# Fitting a minibinder to the helical face of RadC

The target is the DNA repair protein RadC from a Deltaproteobacteria bacterium, possibly a single domain of it.

Target sequence: MEETVQRETTAIEIVKIQMVRDGSIEYGNKPISRPQELAELGLKLLKNADREMFILVCLNAKNFVNCIHLVAIGALDRTVVTPREVLKAALMSNAASIAFIHNHPSNDPQPSPEDVSMTKTLQKCADLFQIRVLDHVIVADDGRYESFAEKKIL

Starting design, an 88-residue minibinder: GRLVMAVKGGNVKIEREDLRFMLSVLNESDDEEEIFEIVAEKADGGDDELTLDAEVIEIMLNAMFPSLDEDEIEAFKVLIIAKSKIPN

Predicted structure:
Amino acid sequence: MEETVQRETTAIEIVKIQMVRDGSIEYGNKPISRPQELAELGLKLLKNADREMFILVCLNAKNFVNCIHLVAIGALDRTVVTPREVLKAALMSNAASIAFIHNHPSNDPQPSPEDVSMTKTLQKCADLFQIRVLDHVIVADDGRYESFAEKKIL
Amino acid sequence: GRLVMAVKGGNVKIEREDLRFMLSVLNESDDEEEIFEIVAEKADGGDDELTLDAEVIEIMLNAMFPSLDEDEIEAFKVLIIAKSKIPN
């Protein structure tokens, strides 16, 4: 932490999104077939997160998780999570299908209008690249979740 | 681990309205109509559907993903063409 304030400088974090292997998690070696499985994966990754985060899950043709992209973002709107960057990651991962997972720090997993609008835009774009969007799941720390597929938003 | 396969002589079919939508969502600049006209002029097709060859796909990808370098554009082109040959 910079406790000495220099009048001429402020620390600015430089961030970018890259295809870099960051680590791994252990997960059952089986295909994703239910929203609960996405929610369990999301809880493993997002439990105790101190901010809103968005996860892209890339799946192979047999619906096994191929890789996970952690898009650490403070808010889920068009200025923070853009369709271009999500689709770029999905294409670079050679995904056959994708799913989205995010949390609300409020622990209310109900989708916002912005969540719905972004998800529908992403689905349309992905479909044109022959990538199926399986679901979007919003998770809360206590294990509750909402699935866009179950709510028929997708 | 990803494998990138070179695909020769591939085409992608896209509806004109879908191309406009993709450019409006993905293109960073205000020139999506100009890019649409360039792609549509170079593509084969009629009023409703365009057939894009590899050269035209590259033009489209550069407009949609302007931050990609040449290797990334080539990889995306190969992937998109390969996906168009695999039924859903």

The binder lies across two target helices. Its first helix sets F21, M22, V25 and L26 against a largely nonpolar patch formed by target P83, C125, L128 and F129, while the neighboring E28 pairs with target R84. Binder F65, L68 and F76 cover the target stretch from R84 to M92.

All structures and binding effects here are computed, not measured, and may be mistaken. Every change names a binder position.

## 1. F21E + K83Q

Binder F21 rests on target K124 and C125, while binder K83 touches target I131 and hydrogen-bonds to the backbone of A95. With both replaced, predicted binding drops sharply. No reliable pose emerges. Putting a carboxylate on a nonpolar patch is a plausible cause, though losing the lysine may also matter.

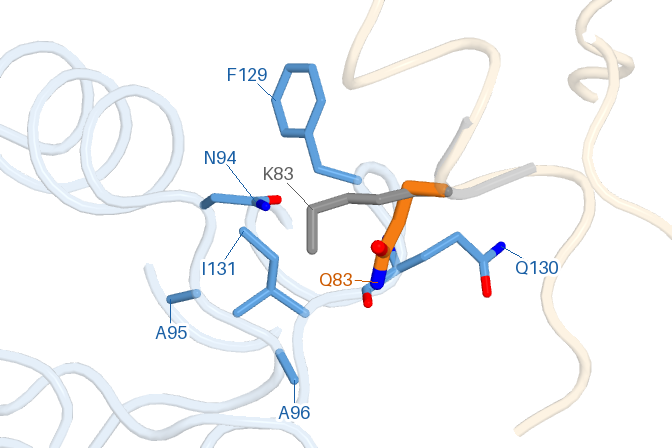
K83Q on the earlier pose near target A95 and I131, with the old side chain gray, the new one orange and target residues blue. Here and below, any dashes link polar atoms that lie close in one sampled model; the text counts only contacts that most of the models share.

## 2. V4G + T51E + M64F

Binder V4 and T51 have no steady partners, and M64 only grazes target R84 and F129. In the prediction, this design far outperforms the start and becomes the best design so far.

F64 now packs against target F129, and binder M5 gains backbone hydrogen bonds to target L128 and Q130. G4 brushes target D127 and L128, while E51 stays out of contact. Aromatic packing and a more flexible N-terminal loop may both help, but their shares cannot be separated.

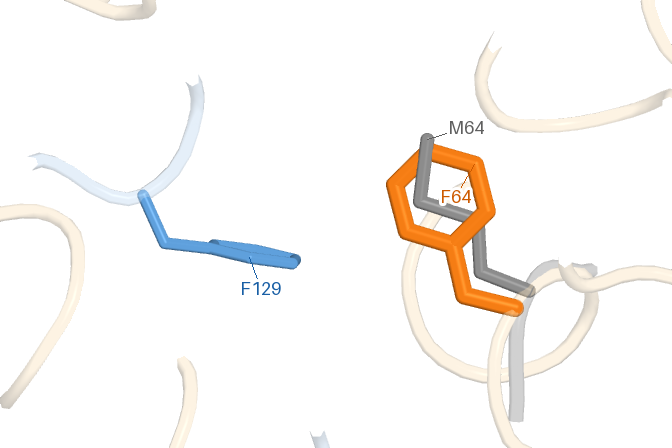
M64F beside target F129.

## 3. N27Q + E28D + E72L

Binder N27 skims target R84, E28 packs and forms a salt bridge with it, and E72 lies on target M92. The model expects diminished binding from these changes.

D28 keeps the bridge without the packing, Q27 loses touch, and L72 meets target I17 instead of M92. Binder L26 gains target L87, but a hydrogen bond from binder S67 to target K88 disappears. The new nonpolar contacts apparently fail to repay these losses.

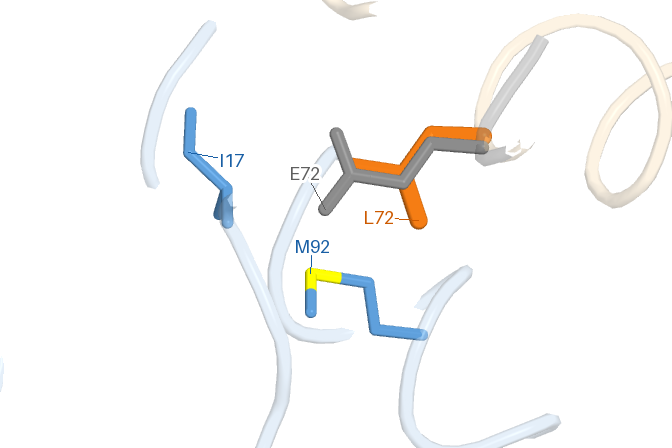
E72L with target I17 and M92.

## 4. M5N + S67Y + L79Y

Binder M5 packs on target F129 alongside its backbone bonds, S67 bonds to target K88, and L79 touches target N94. Replacing all three is predicted to destabilize the complex severely. The binder has no dependable placement. Lost nonpolar contact at position 5 or crowding by either tyrosine could be responsible.

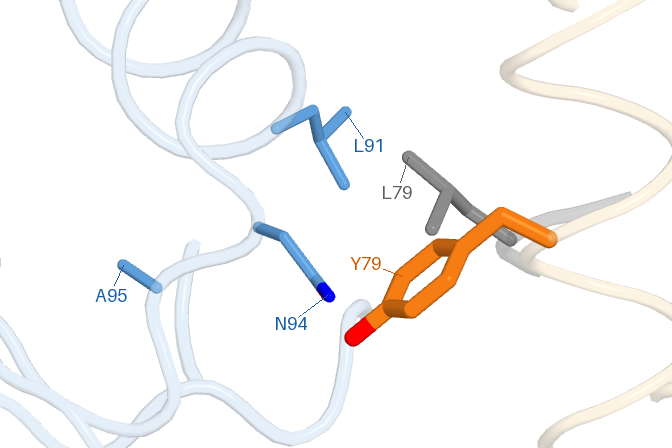
L79Y on the earlier pose, near target L91, N94 and A95.

## 5. E72I + S84V

Binder E72 contacts target M92, and binder S84 just reaches target Q130. The result is a predicted loss of affinity.

V84 remains marginal. Like leucine before it, I72 meets target I17, and the bond from binder S67 to target K88 again vanishes. The repetition suggests that a branched hydrophobe at 72 shifts this edge unfavorably, although neither substitution is tested alone.

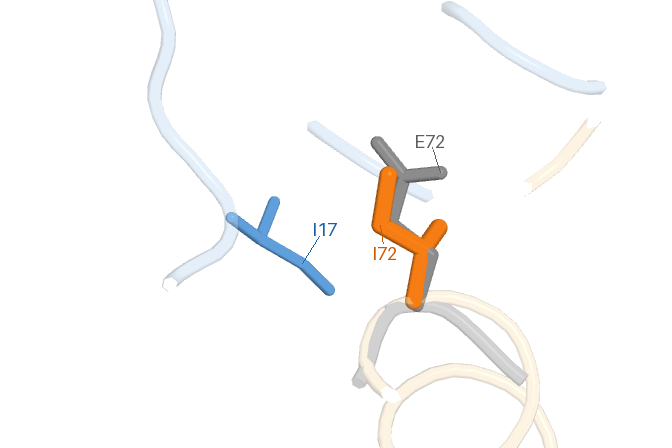
E72I near target I17, with the old binder laid onto the new pose.

## 6. M5L + A6P + I80A

Binder M5 holds the loop against target L128, F129 and Q130, A6 grazes Q130, and I80 packs on F129. This design is expected to fall short of the best design so far.

None of the new residues keeps a steady contact. Binder F65 also leaves target F129 and L26 loses a backbone bond to target R84, while binder A75 and F76 reach target I17. Proline may distort the loop and alanine may leave a gap, together loosening the grip on F129.

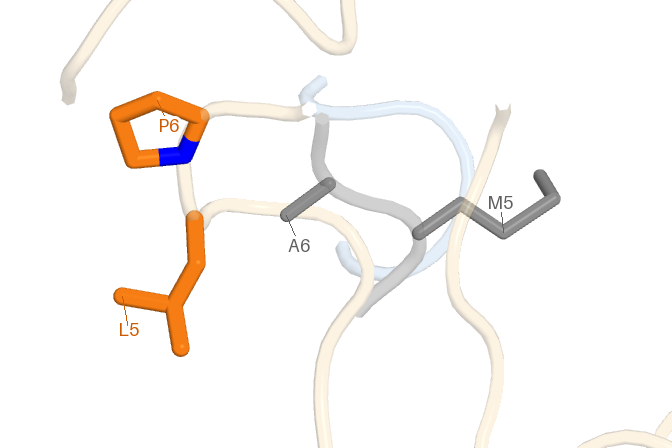
M5L and A6P, with the old binder laid onto the new pose and no target residue near enough to draw.

## 7. E28D + L50E

Binder E28 pairs with target R84, whereas L50, on the third strand, has no steady target contact. Predicted binding falls steeply.

D28 again keeps the salt bridge without the packing, and E50 stays off the target. The contacts do not explain so large an effect; a charge at 50 may disturb the binder's own fold.

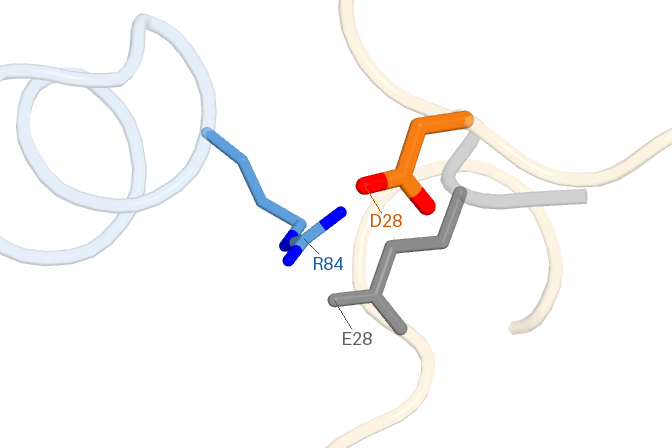
E28D beside target R84, with the old binder laid onto the new pose.

## 8. G4N + E28Q + F64I + F65H

Binder G4 brushes target D127 and L128, E28 pairs with R84, and F64 meets F129. Binder F65 spans target R84, L87, K88, L91 and F129. As modelled, the design badly underperforms the best design so far.

No trustworthy pose is found. Glutamine cannot form the salt bridge and histidine is smaller and more polar than phenylalanine, so several supports probably weaken at once.

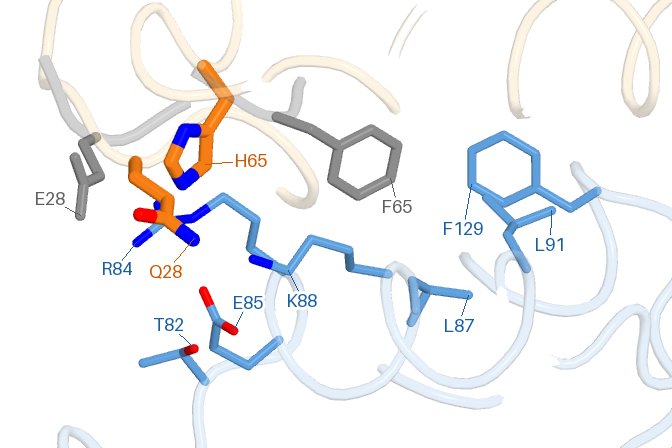
F65H and E28Q on the earlier pose, near target R84, L87, K88, L91 and F129.

## 9. R2Q + L26D

Binder R2 grazes target D127, while L26 packs on target P83 and R84 and bonds to R84 through the backbone. The model expects much weaker binding.

D26 gains a salt bridge to target R84 but loses P83, and Q2 has no steady partner. Binder I14 reaches target L128 and F64 reaches P83 and R84, yet binder M5 loses its packing and backbone bonds. An added ion pair seems poor compensation for nonpolar packing and an attached loop.

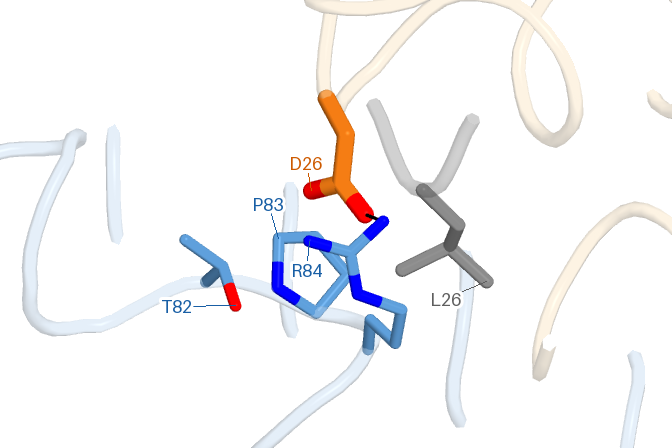
L26D near target P83 and R84, with the old binder laid onto the new pose.

## 10. F21Y + M22W + F65D + L68M

Binder F21 and M22 together cover target K124, C125, L128 and F129. Binder F65 bridges the two target helices, and L68 lies along target K88. The changes are predicted to leave the complex far less stable.

The binder's position becomes uncertain. Tryptophan may overfill its space, and aspartate brings charge to a greasy site, but no single change can be blamed.

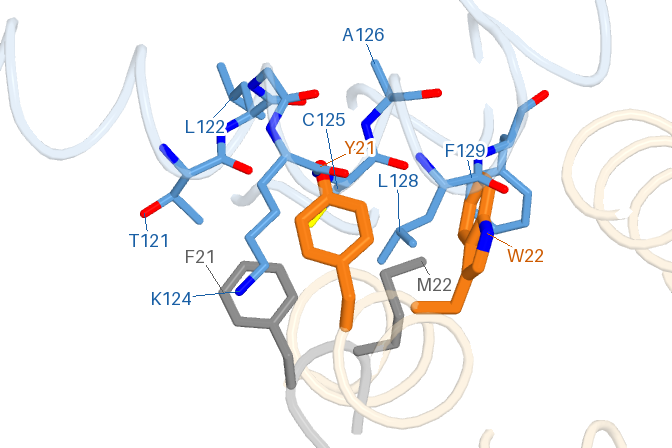
F21Y and M22W on the earlier pose, near target K124, C125, L128 and F129.

## 11. M22I + E28L

Binder M22 fits among target C125, L128 and F129, and E28 pairs with target R84. A large loss of affinity is predicted, with no well-defined pose. Leucine forfeits the salt bridge, and isoleucine, branched near the backbone, may be unable to follow methionine's flexible path.

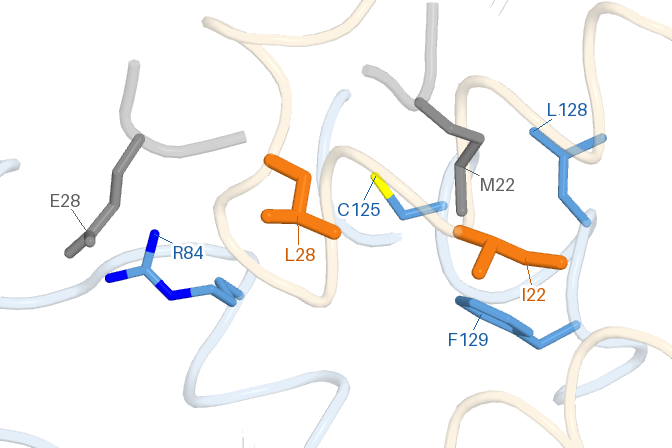
M22I and E28L on the earlier pose, near target R84, C125, L128 and F129.

## 12. S67D + L79I

Binder S67 hydrogen-bonds to target K88, and L79 touches target N94. This design is expected to surpass the best design so far, and it is carried forward.

D67 forms a salt bridge with target K88, despite the like charge of target E85 nearby. I79 adds target L91 to its N94 contact, and binder L26 packs on target F129. Charge pairing and fuller packing could each contribute.

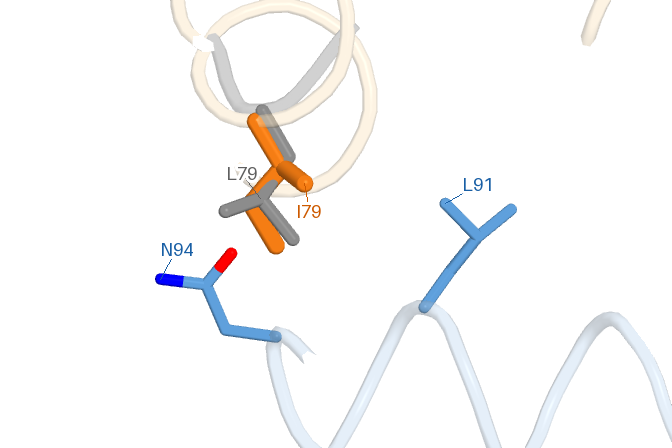
L79I with target L91 and N94, the old binder laid onto the new pose.

## 13. R2N + V25R

Binder R2 now sits near the like-charged target R132, and V25 nestles among target P83, T121 and C125. Predicted binding drops.

N2 has no steady contact, and R25 keeps target T121 and C125 but loses P83. Any relief from repulsion is probably outweighed by placing a long, charged side chain where a compact hydrophobe fits.

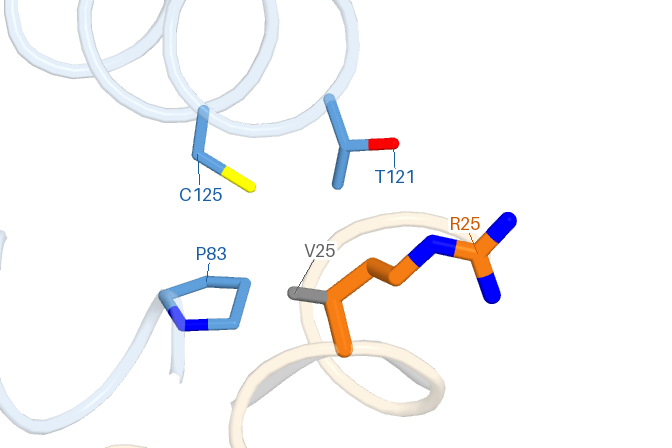
V25R among target P83, T121 and C125.

## 14. F76I + I80V + S84A + P87N

Binder F76 covers target K88, L91 and M92, and I80 meets F129; binder S84 and P87 have no steady partners. In the prediction, this design outperforms the best design so far and replaces it.

I76 retains target L91 and M92, and V80 retains F129. Target Q130 gains packing from binder N87, a light touch from A84 and a backbone hydrogen bond from L3. Smaller side chains may let the fourth helix settle and both chain ends approach Q130.

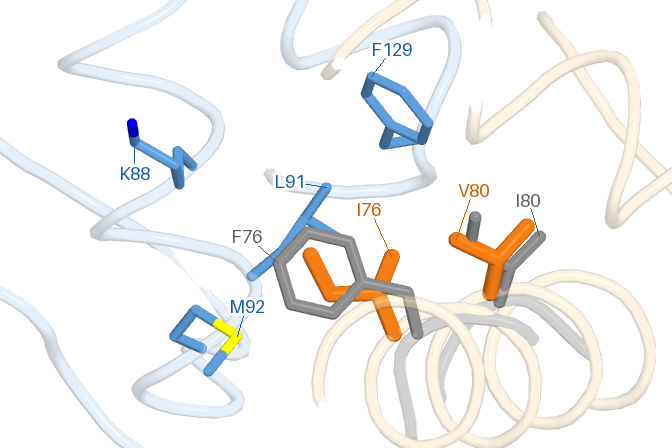
F76I and I80V with target K88, L91, M92 and F129.

## 15. G1M + F64Y

Binder G1 has no steady contact, and F64 packs on target F129. The model expects greatly diminished binding.

M1 finds no partner and Y64 still meets target F129. However, binder L3 loses its bond to target Q130, and M5 loses both its L128 bond and its F129 packing. Either the added hydroxyl or the bulkier terminus may displace the loop.

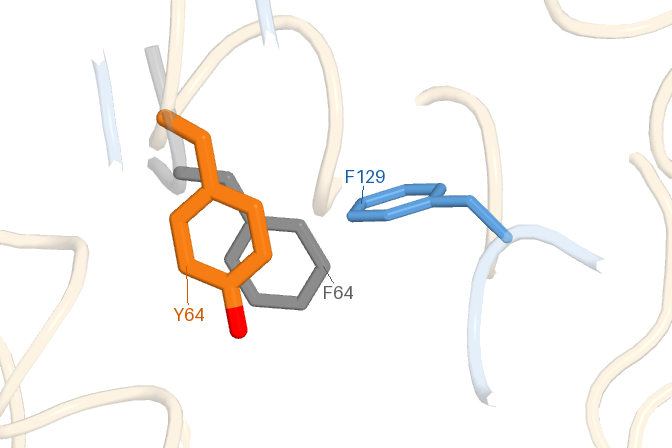
F64Y beside target F129.

## 16. D18W + I79Y

Binder D18 touches target L128, and I79 lies on target L91 and N94. The pair of changes is predicted to destabilize the complex greatly.

Both rings keep those contacts, and Y79 bonds to the backbone of target A95. Binder K83 switches from that backbone to target Q130's, while binder L3 loses its Q130 bond. The added bulk may disrupt existing bonds without reaching new nonpolar surface.

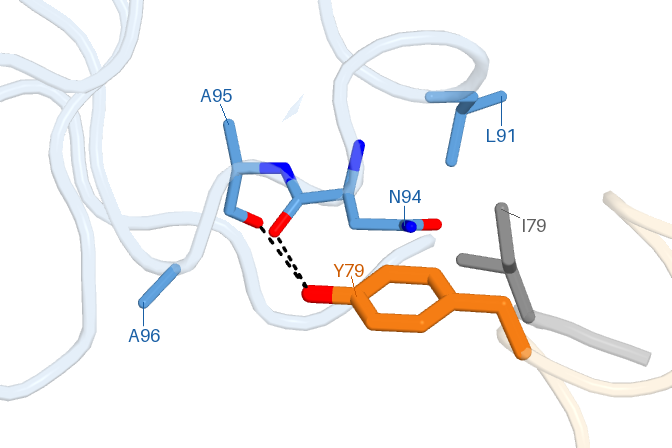
I79Y near target L91, N94, A95 and A96.

## What the target asks of a binder

Design 14 is the overall best, with a confidently modelled interface and far stronger predicted binding than the start. It carries V4G + T51E + M64F + S67D + F76I + L79I + I80V + S84A + P87N.

Final sequence: GRLGMAVKGGNVKIEREDLRFMLSVLNESDDEEEIFEIVAEKADGGDDELELDAEVIEIMLNAFFPDLDEDEIEAIKVIVIAKAKINN

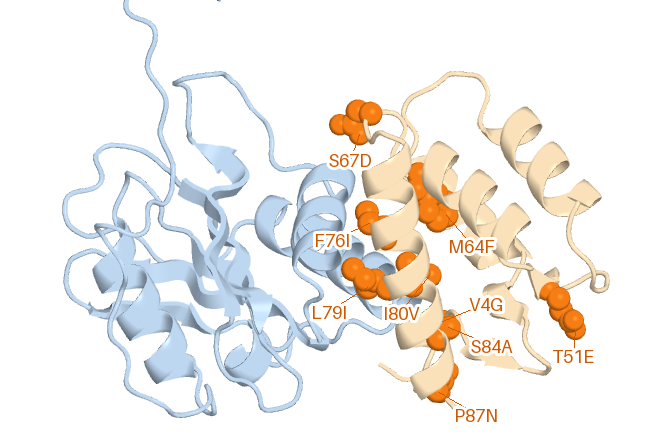
The final complex, with the target pale blue, the binder pale orange and side chains that differ from the start as orange spheres.

The predictions favor a nonpolar enclosure around target F129, built from binder M5, M22, L26, F64, F65 and V80. Binder F21 and V25 extend it over target C125, and moderately sized hydrophobes at 76 and 79 cover target L91. Acidic residues suit binder positions 28 and 67, facing target R84 and K88. Backbone bonds from binder L3 and M5 fasten the N-terminal loop to target L128 and Q130, while binder K83 bonds to the A95 backbone.

The predictions disfavor designs with charge at binder positions 21, 25, 26, 50 or 65, branched hydrophobes at 72, tryptophan at 18 or 22, or tyrosine at 64 or 79. Because the changes always come in groups, these preferences are inferences. Taken together, they favor close nonpolar packing, salt bridges at its rim and an undisturbed N-terminal loop.